How does a small protein hold on to a surface that is oily in some places and charged in others? Our target, a DUF6271 family protein from Vibrio lentus, poses that problem. Its helices offer leucines and a phenylalanine, with lysines close by, and next to them runs a strand whose backbone can accept a partner. A binder has to cover the hydrophobic groups while satisfying the polar ones.

Here is the target: MRNVCLSLPTNRECKEAIKLLAYEAEYANRKFDINIKLLILDTSPKLVAQDNQSVLQSLKNDLSIEIIYLNEKEQDKLISDIIKNSGVEKPEKATYLMSPKGVSYGACTNRAFLISSAMGCDILLRAGFHFE

And here is the 84-residue minibinder we start from: EFRYQVLFMGPDPEEDELYVFYYDRKTNKIRLKSRSEMTEEEWEEILEAAENGNGVPYLDDPDDDTPVVYRRDDPGVLKSALEQ

Structure prediction before any mutation:
Amino acid sequence: MRNVCLSLPTNRECKEAIKLLAYEAEYANRKFDINIKLLILDTSPKLVAQDNQSVLQSLKNDLSIEIIYLNEKEQDKLISDIIKNSGVEKPEKATYLMSPKGVSYGACTNRAFLISSAMGCDILLRAGFHFE
Amino acid sequence: EFRYQVLFMGPDPEEDELYVFYYDRKTNKIRLKSRSEMTEEEWEEILEAAENGNGVPYLDDPDDDTPVVYRRDDPGVLKSALEQ
């Protein structure tokens, strides 16, 4: 069975996108022999992030897939821990490189790439959500 | 099979320098090096792993919003980091 991470990076209101992706992932999980996790990486302002997060409890109750939501501080902490525990010689530099100054499409996907690897997923699917 | 597994690639804009965070299967170590710290041979092997192995976000076309699939040859390399 493949372990698939479906990632949704966002810096804005996206409650409907979260619901849509969660149900699509559930359908794919049931229809195919795959283990899908939904990873939401939210860098929205605090109130927007809380609002985005508010749909998760009902989704987790309704659906069988694992849904992982991380706000910006939780992402920073998790990335720092992953890099620190990797044994790399310059962990502060690696952590800095994953902490974008300003919004960058590549930097957000780099976080999903690293986190999904640490989760043991052998496939990362980047959703088509785009920002500048 | 590739010697390296690229975990991420990205620039440091303050240094105008490209960095690679990667697993080296020969030494069983995870490393961070800049492009200037690599020989041409090492860099060519990094690019082969990135382009023809599991892909990396940095090499993607930023104007292309098509969903992208990335693969891992050894997903367990970083898994123990989360368990601590």

All the structures and changes in binding that follow are predictions, not measurements. Every mutation is in the binder, and each mutant is compared with the baseline, the best design up to that point.

## Two strands and a helix

M9R+L32K+K79Y underperforms the baseline by a wide margin in silico, and no reliable complex emerges. In the baseline, binder Leu32 rests against target Lys93, Ala94 and Leu97, so a lysine there would bring positive charge to a partly oily, already positive patch. Binder Met9 hydrogen-bonds through its backbone to target Asn110, while binder Lys79 hardly reaches the target. We cannot separate the three effects.

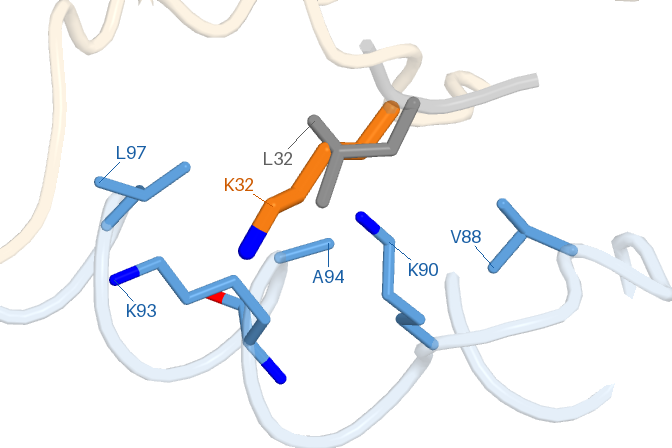
L32K, overlaid on the earlier pose near target Lys93, Ala94 and Leu97, with the old side chain gray, the new one orange and the target blue. The close-ups each come from a single predicted structure, whose polar contacts are dashed; the text counts only contacts that most of the models share.

## An isomer and an amide

With I30L+G55N, the design underperforms in silico. In the binder's third strand, Leu30 reaches target Val88 and Leu114 as well as Ser86, while Asn55 finds no lasting partner. But the pose shifts, and binder Phe8, Met9 and Phe21 lose contacts with target Ala94, Asn110 and Leu114, respectively. Those losses may outweigh the local gain.

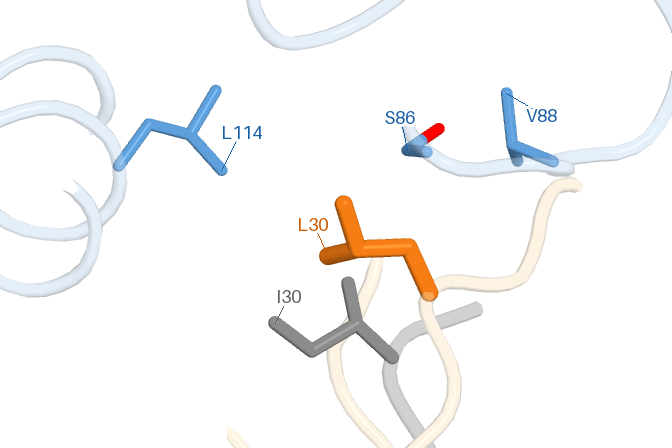
I30L near target Ser86, Val88 and Leu114, with the old binder overlaid on the new pose.

## The first strand and its loop

V6Y+M9A+E15L badly underperforms in silico, leaving no trustworthy pose to inspect. Leucine cannot make the salt bridge that binder Glu15 forms with target Lys93. Tyrosine adds bulk where binder Val6 only grazes target Phe113, and alanine removes most of the binder's Met9 side chain. Any of these could contribute.

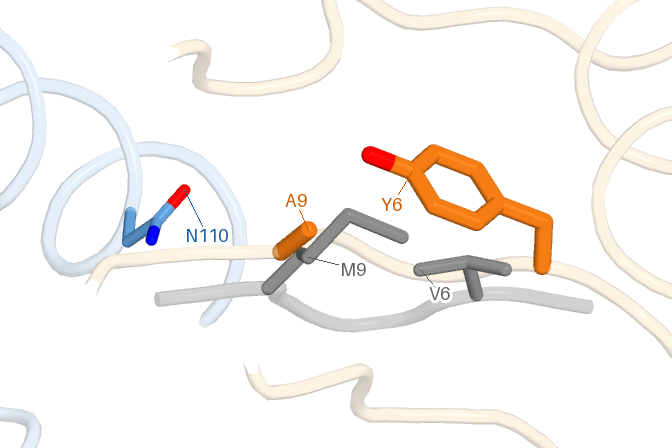
M9A and V6Y, shown with target Asn110.

## Two smaller side chains

Next comes P57S+V69A, which underperforms in silico. Binder Pro57, in a loop, lies against target Thr109 and Phe113, and binder Val69, in the fourth strand, against target Leu125. Both replacements merely brush the target, so lost hydrophobic contact is a plausible cause.

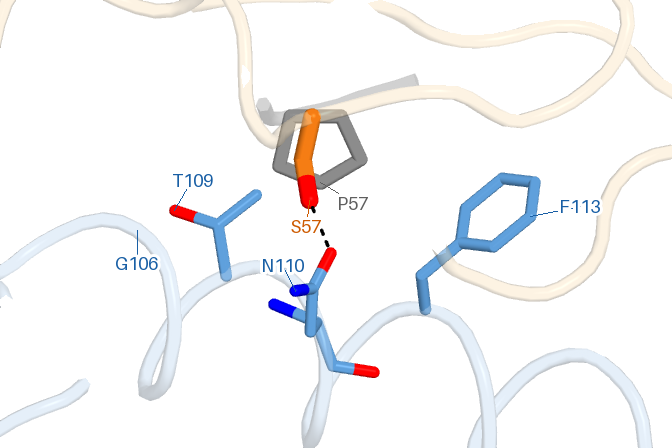
P57S beside target Gly106, Thr109, Asn110 and Phe113.

## A serine and two alanines

D64S+V68A+L78A outperforms the baseline in silico and takes its place. Binder Ser64 remains peripheral. Binder Ala68 gives up valine's packing but keeps the backbone hydrogen bond to target Arg126. In the binder's second helix, Ala78 surrenders leucine's contacts with target Ile82, Leu114 and Ala118.

Meanwhile, binder Arg72 gains a hydrogen bond to target Ser117, binder Leu82 reaches target Leu114, and binder Arg71 no longer sits near the like charge of target Arg2. Perhaps less bulk lets the binder settle better, though no single mutation can claim the credit.

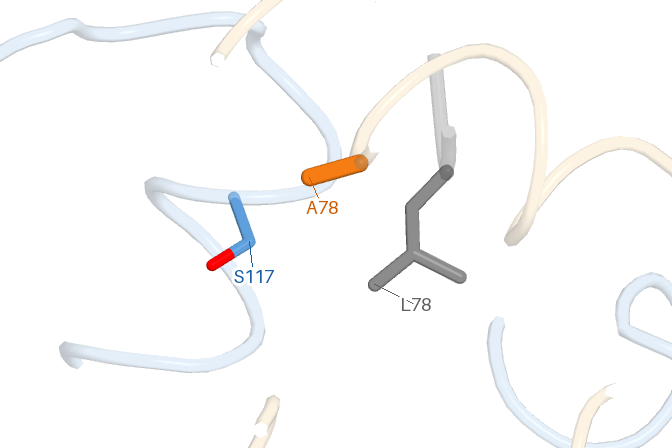
L78A near target Ser117, with the old binder overlaid on the new pose.

## The fourth strand and second helix

In silico, R72N+A81L outperforms that new baseline, so we carry it forward too. Though shorter than arginine, binder Asn72 still touches target Phe113 and hydrogen-bonds to target Ser117 and the backbone of target Asp122. Binder Ala81 scarcely met the target, whereas Leu81 lies against its Ile82, Asn85 and Ser86 and makes a backbone hydrogen bond to Asn85. This added coverage may outweigh the packing that binder Phe21 and Leu82 lose.

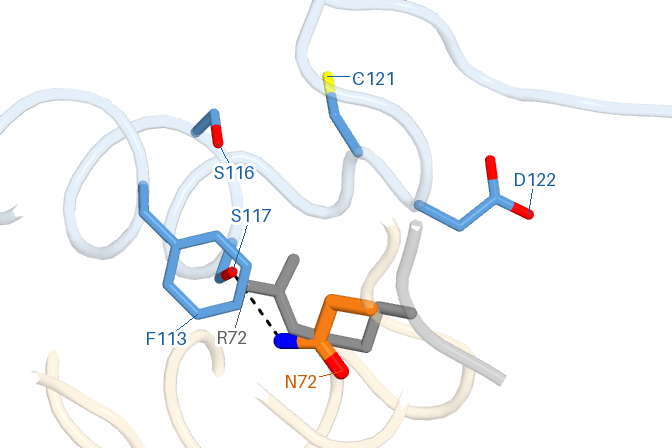
R72N among target Phe113, Ser116, Ser117, Cys121 and Asp122.

## Along the long loop

V56P+L59D+T66E performs on a par with the baseline in silico and is not kept. Binder Pro56 covers target Phe113 as valine did, and binder Glu66 preserves a backbone hydrogen bond to target Arg126. Binder Asp59 abandons leucine's packing on target Gly106 and Thr109, which suggests that contact is dispensable, at least in this combination.

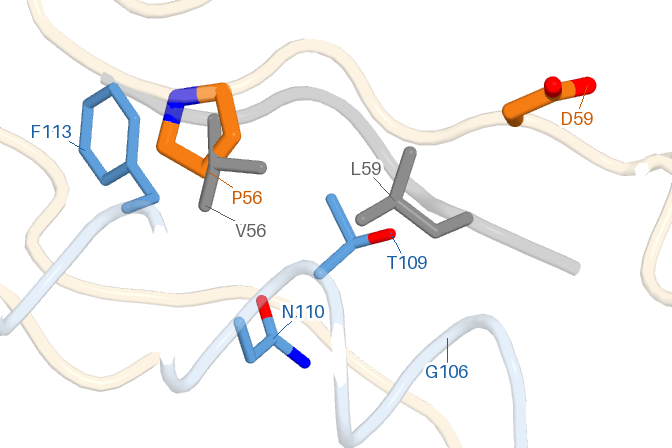
L59D and V56P near target Gly106, Thr109, Asn110 and Phe113.

## Moving a negative charge

D12Q+L59E underperforms heavily in silico. Binder Asp12 forms a salt bridge with target Lys93 and touches Leu97; neutral glutamine does neither, meeting target Pro100 instead. Binder Glu59 trades leucine's packing for a salt bridge to target Arg126. Since an acid at 59 was just tolerated, suspicion falls on position 12, although glutamate need not behave like aspartate.

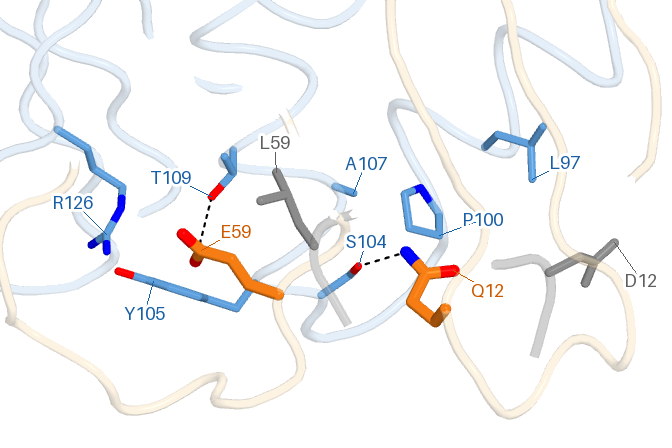
D12Q and L59E with target Leu97, Pro100, Thr109 and Arg126, the old binder overlaid on the new pose.

## Positions 9, 12 and 62

The mutant M9V+D12S+P62I underperforms in silico. Binder Val9 retains the backbone hydrogen bond to target Asn110, and binder Ile62, like the proline before it, only skims the surface. Binder Ser12 hydrogen-bonds to target Lys93 but lacks aspartate's charge and its contact with target Leu97. A neutral hydrogen bond may be an incomplete substitute for the ion pair.

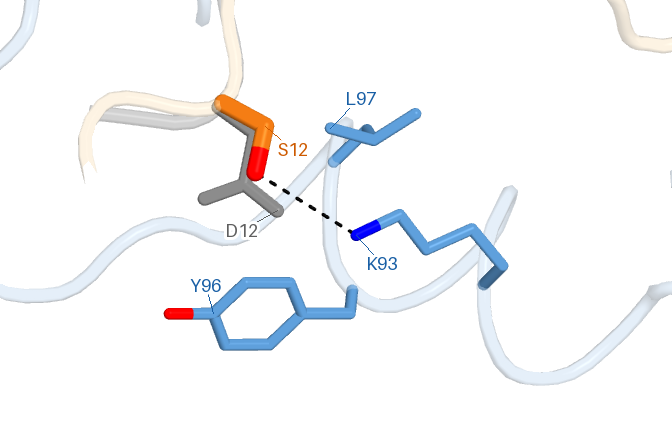
D12S beside target Lys93, Tyr96 and Leu97.

## A glycine and an arginine

V6G+L82R yields a design that underperforms severely in silico, without a dependable pose. Binder Leu82 normally nestles against target Leu78 and Ala118, nonpolar neighbours with little to offer arginine. Glycine at binder position 6 could also destabilize the first strand, so the trouble may lie in the fold, the interface or both.

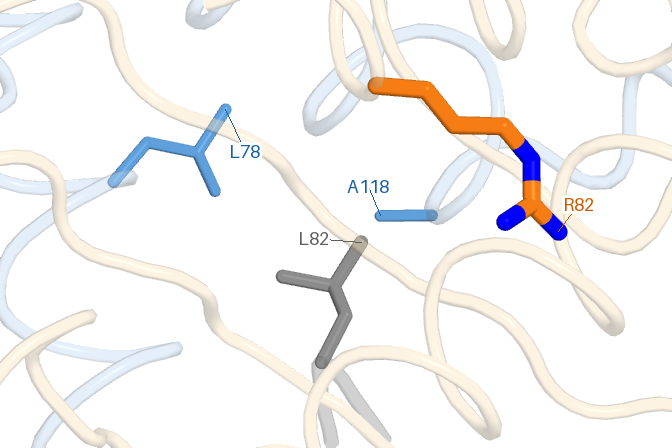
L82R, overlaid on the earlier pose, with target Leu78 and Ala118.

## Rearranging the aromatics

L7Y+F8L+F21L underperforms the baseline in silico. Binder Tyr7 makes firmer contact than leucine did, with target Phe113, Leu114 and Ser117, and binder Leu8 keeps phenylalanine's partners, target Leu97, Met98 and Asn110. However, binder Leu21 draws back from target Ser86, Val88 and Ala94, and binder Met9 loses its hydrogen bond to target Asn110. The new packing apparently does not compensate.

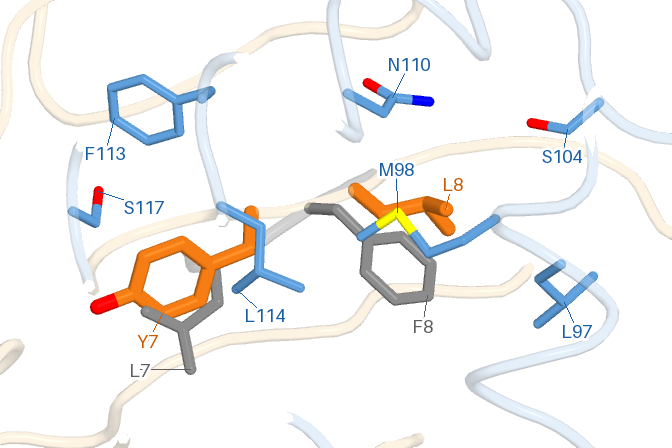
F8L and L7Y among target Leu97, Met98, Asn110, Phe113 and Leu114.

## Two glutamines and a valine

For D12Q+Y19V+D63Q, the result is a mutant that greatly underperforms in silico and has no convincing pose. Binder Asp12 and Tyr19 both contact target Lys93 and Leu97, so this removes a charge and an aromatic ring from the same patch. Binder Asp63 had no stable contact to lose. Again, a large drop accompanies glutamine at 12, though never as the sole mutation.

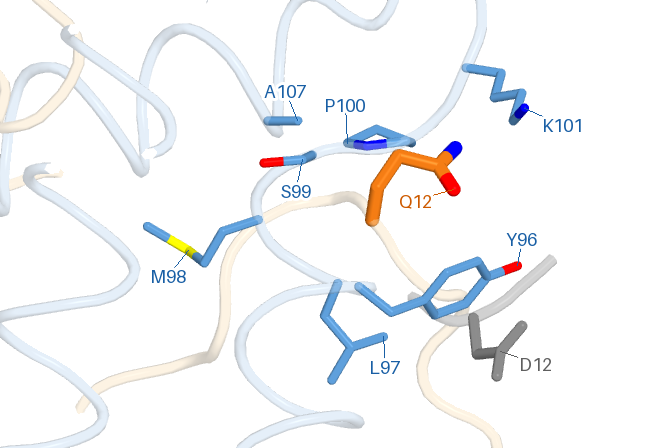
D12Q, overlaid on the earlier pose, near target Tyr96, Leu97 and Pro100.

## Redistributing hydrophobic groups

V56S+D65L+K79W underperforms sharply in silico. Binder Trp79 touches target Ala118, as lysine did, and binder Leu65 picks up target His130. But binder Ser56 loosens valine's hold on target Phe113, and binder Leu59 loses its packing. Because proline kept the Phe113 contact and was tolerated, position 56 may need a nonpolar side chain. The contacts alone hardly explain so large a drop.

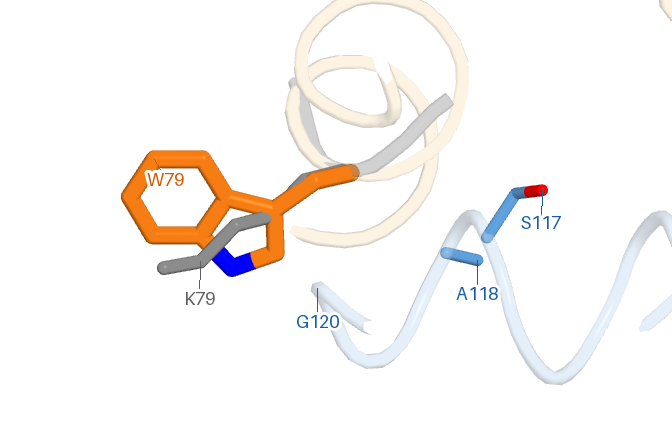
K79W near target Ser117, Ala118 and Gly120.

## Three charged side chains

In silico, L32E+A68R+Y70R underperforms by a long way. Binder Glu32 leaves target Lys93, Ala94 and Leu97 for Val88 and Lys90. Binder Arg68 puts positive charge beside target Arg126, and binder Arg70 loses tyrosine's packing on target Thr109 and Leu124. The backbone hydrogen bonds between the paired strands survive, which points to the side chains as the likely problem.

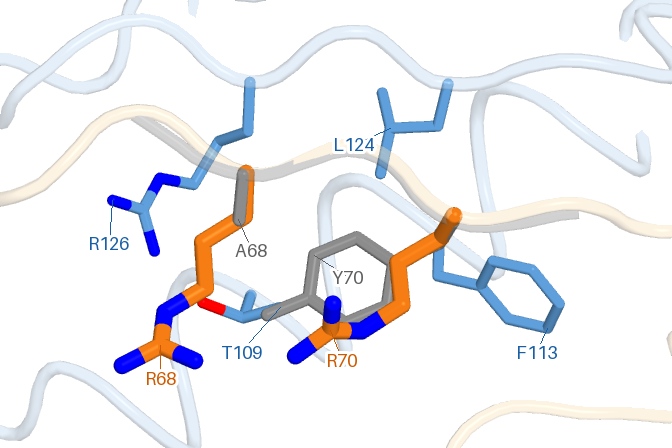
Y70R and A68R with target Thr109, Phe113, Leu124 and Arg126.

## Nonpolar for nonpolar

L7V+F8M+L32I underperforms in silico. Binder Val7 stays marginal, binder Met8 exchanges target Leu97 for Phe113 and Leu114, and binder Ile32 keeps leucine's partners while adding target Val88. Yet binder Asp12 and Glu15 lose their salt bridges to target Lys93, and binder Met9 its hydrogen bond to target Asn110. Even conservative swaps, it seems, can disturb polar contacts nearby.

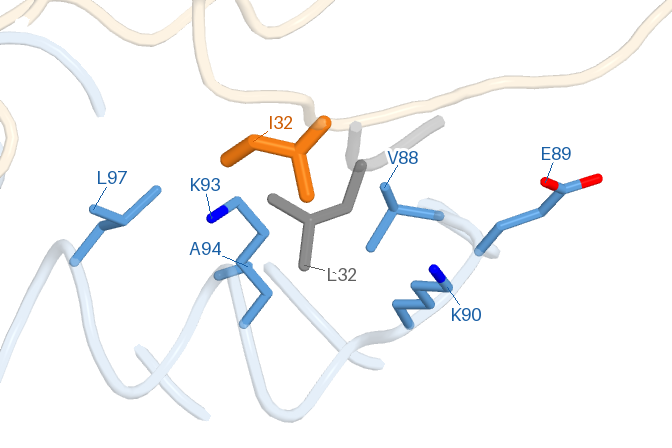
L32I among target Val88, Lys93, Ala94 and Leu97.

## Positions 21, 61 and 84

F21L+D61N+Q84E roughly matches the baseline in silico and is not adopted. Binder Leu21 keeps only target Val88 of phenylalanine's partners, binder Asn61 loses a glancing contact with target Tyr105, and binder Glu84 touches target Asn85 as glutamine did. The ring at 21 therefore looks optional, hinting that L7Y or F8L mattered more in the earlier mutant containing F21L.

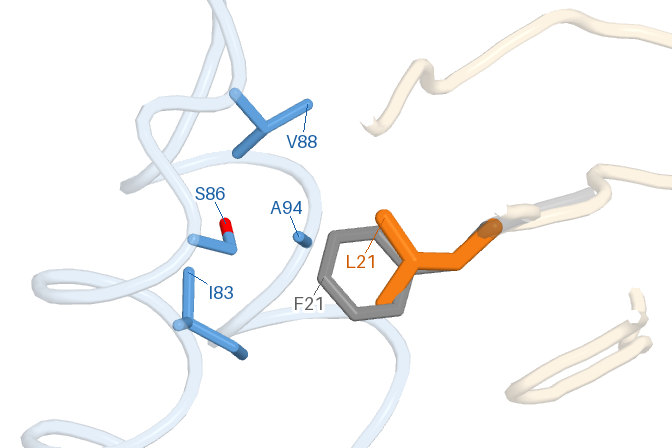
F21L near target Ile83, Ser86, Val88 and Ala94.

## What the target asks for

The best design carries D64S+V68A+R72N+L78A+A81L, and in silico it far outperforms the starting binder.

Its sequence is: EFRYQVLFMGPDPEEDELYVFYYDRKTNKIRLKSRSEMTEEEWEEILEAAENGNGVPYLDDPDSDTPAVYRNDDPGVAKSLLEQ

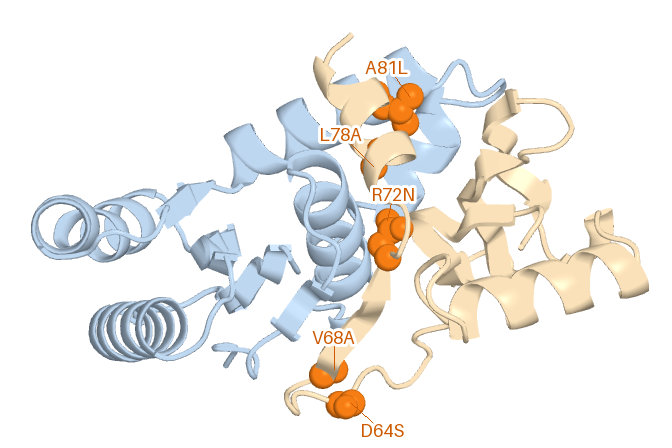
The final complex, with the target pale blue, the binder pale orange and side chains that differ from the start as orange spheres.

Because the mutations came in groups, these preferences are inferences. Around target Lys93 and Leu97, the predictions favor acids at binder positions 12 and 15, supported by the hydrophobic Phe8, Tyr19 and Leu32. They also favor keeping binder Met9's backbone bonded to target Asn110.

Along the target's strand, they favor backbone pairing through binder positions 68, 70 and 72, with a small residue at 68, valine at 69, an aromatic ring at 70 and a compact polar group at 72. The binder's Tyr70 and a nonpolar residue at 56 cover target Phe113. In the binder's second helix, the preferred combination is alanine at 78 with leucines at 81 and 82.

The predictions argue against neutralizing binder Asp12, putting charge at binder positions 32, 70 or 82, and placing arginine opposite target Arg126. Above all, they favor new packing only when the established polar contacts stay in place.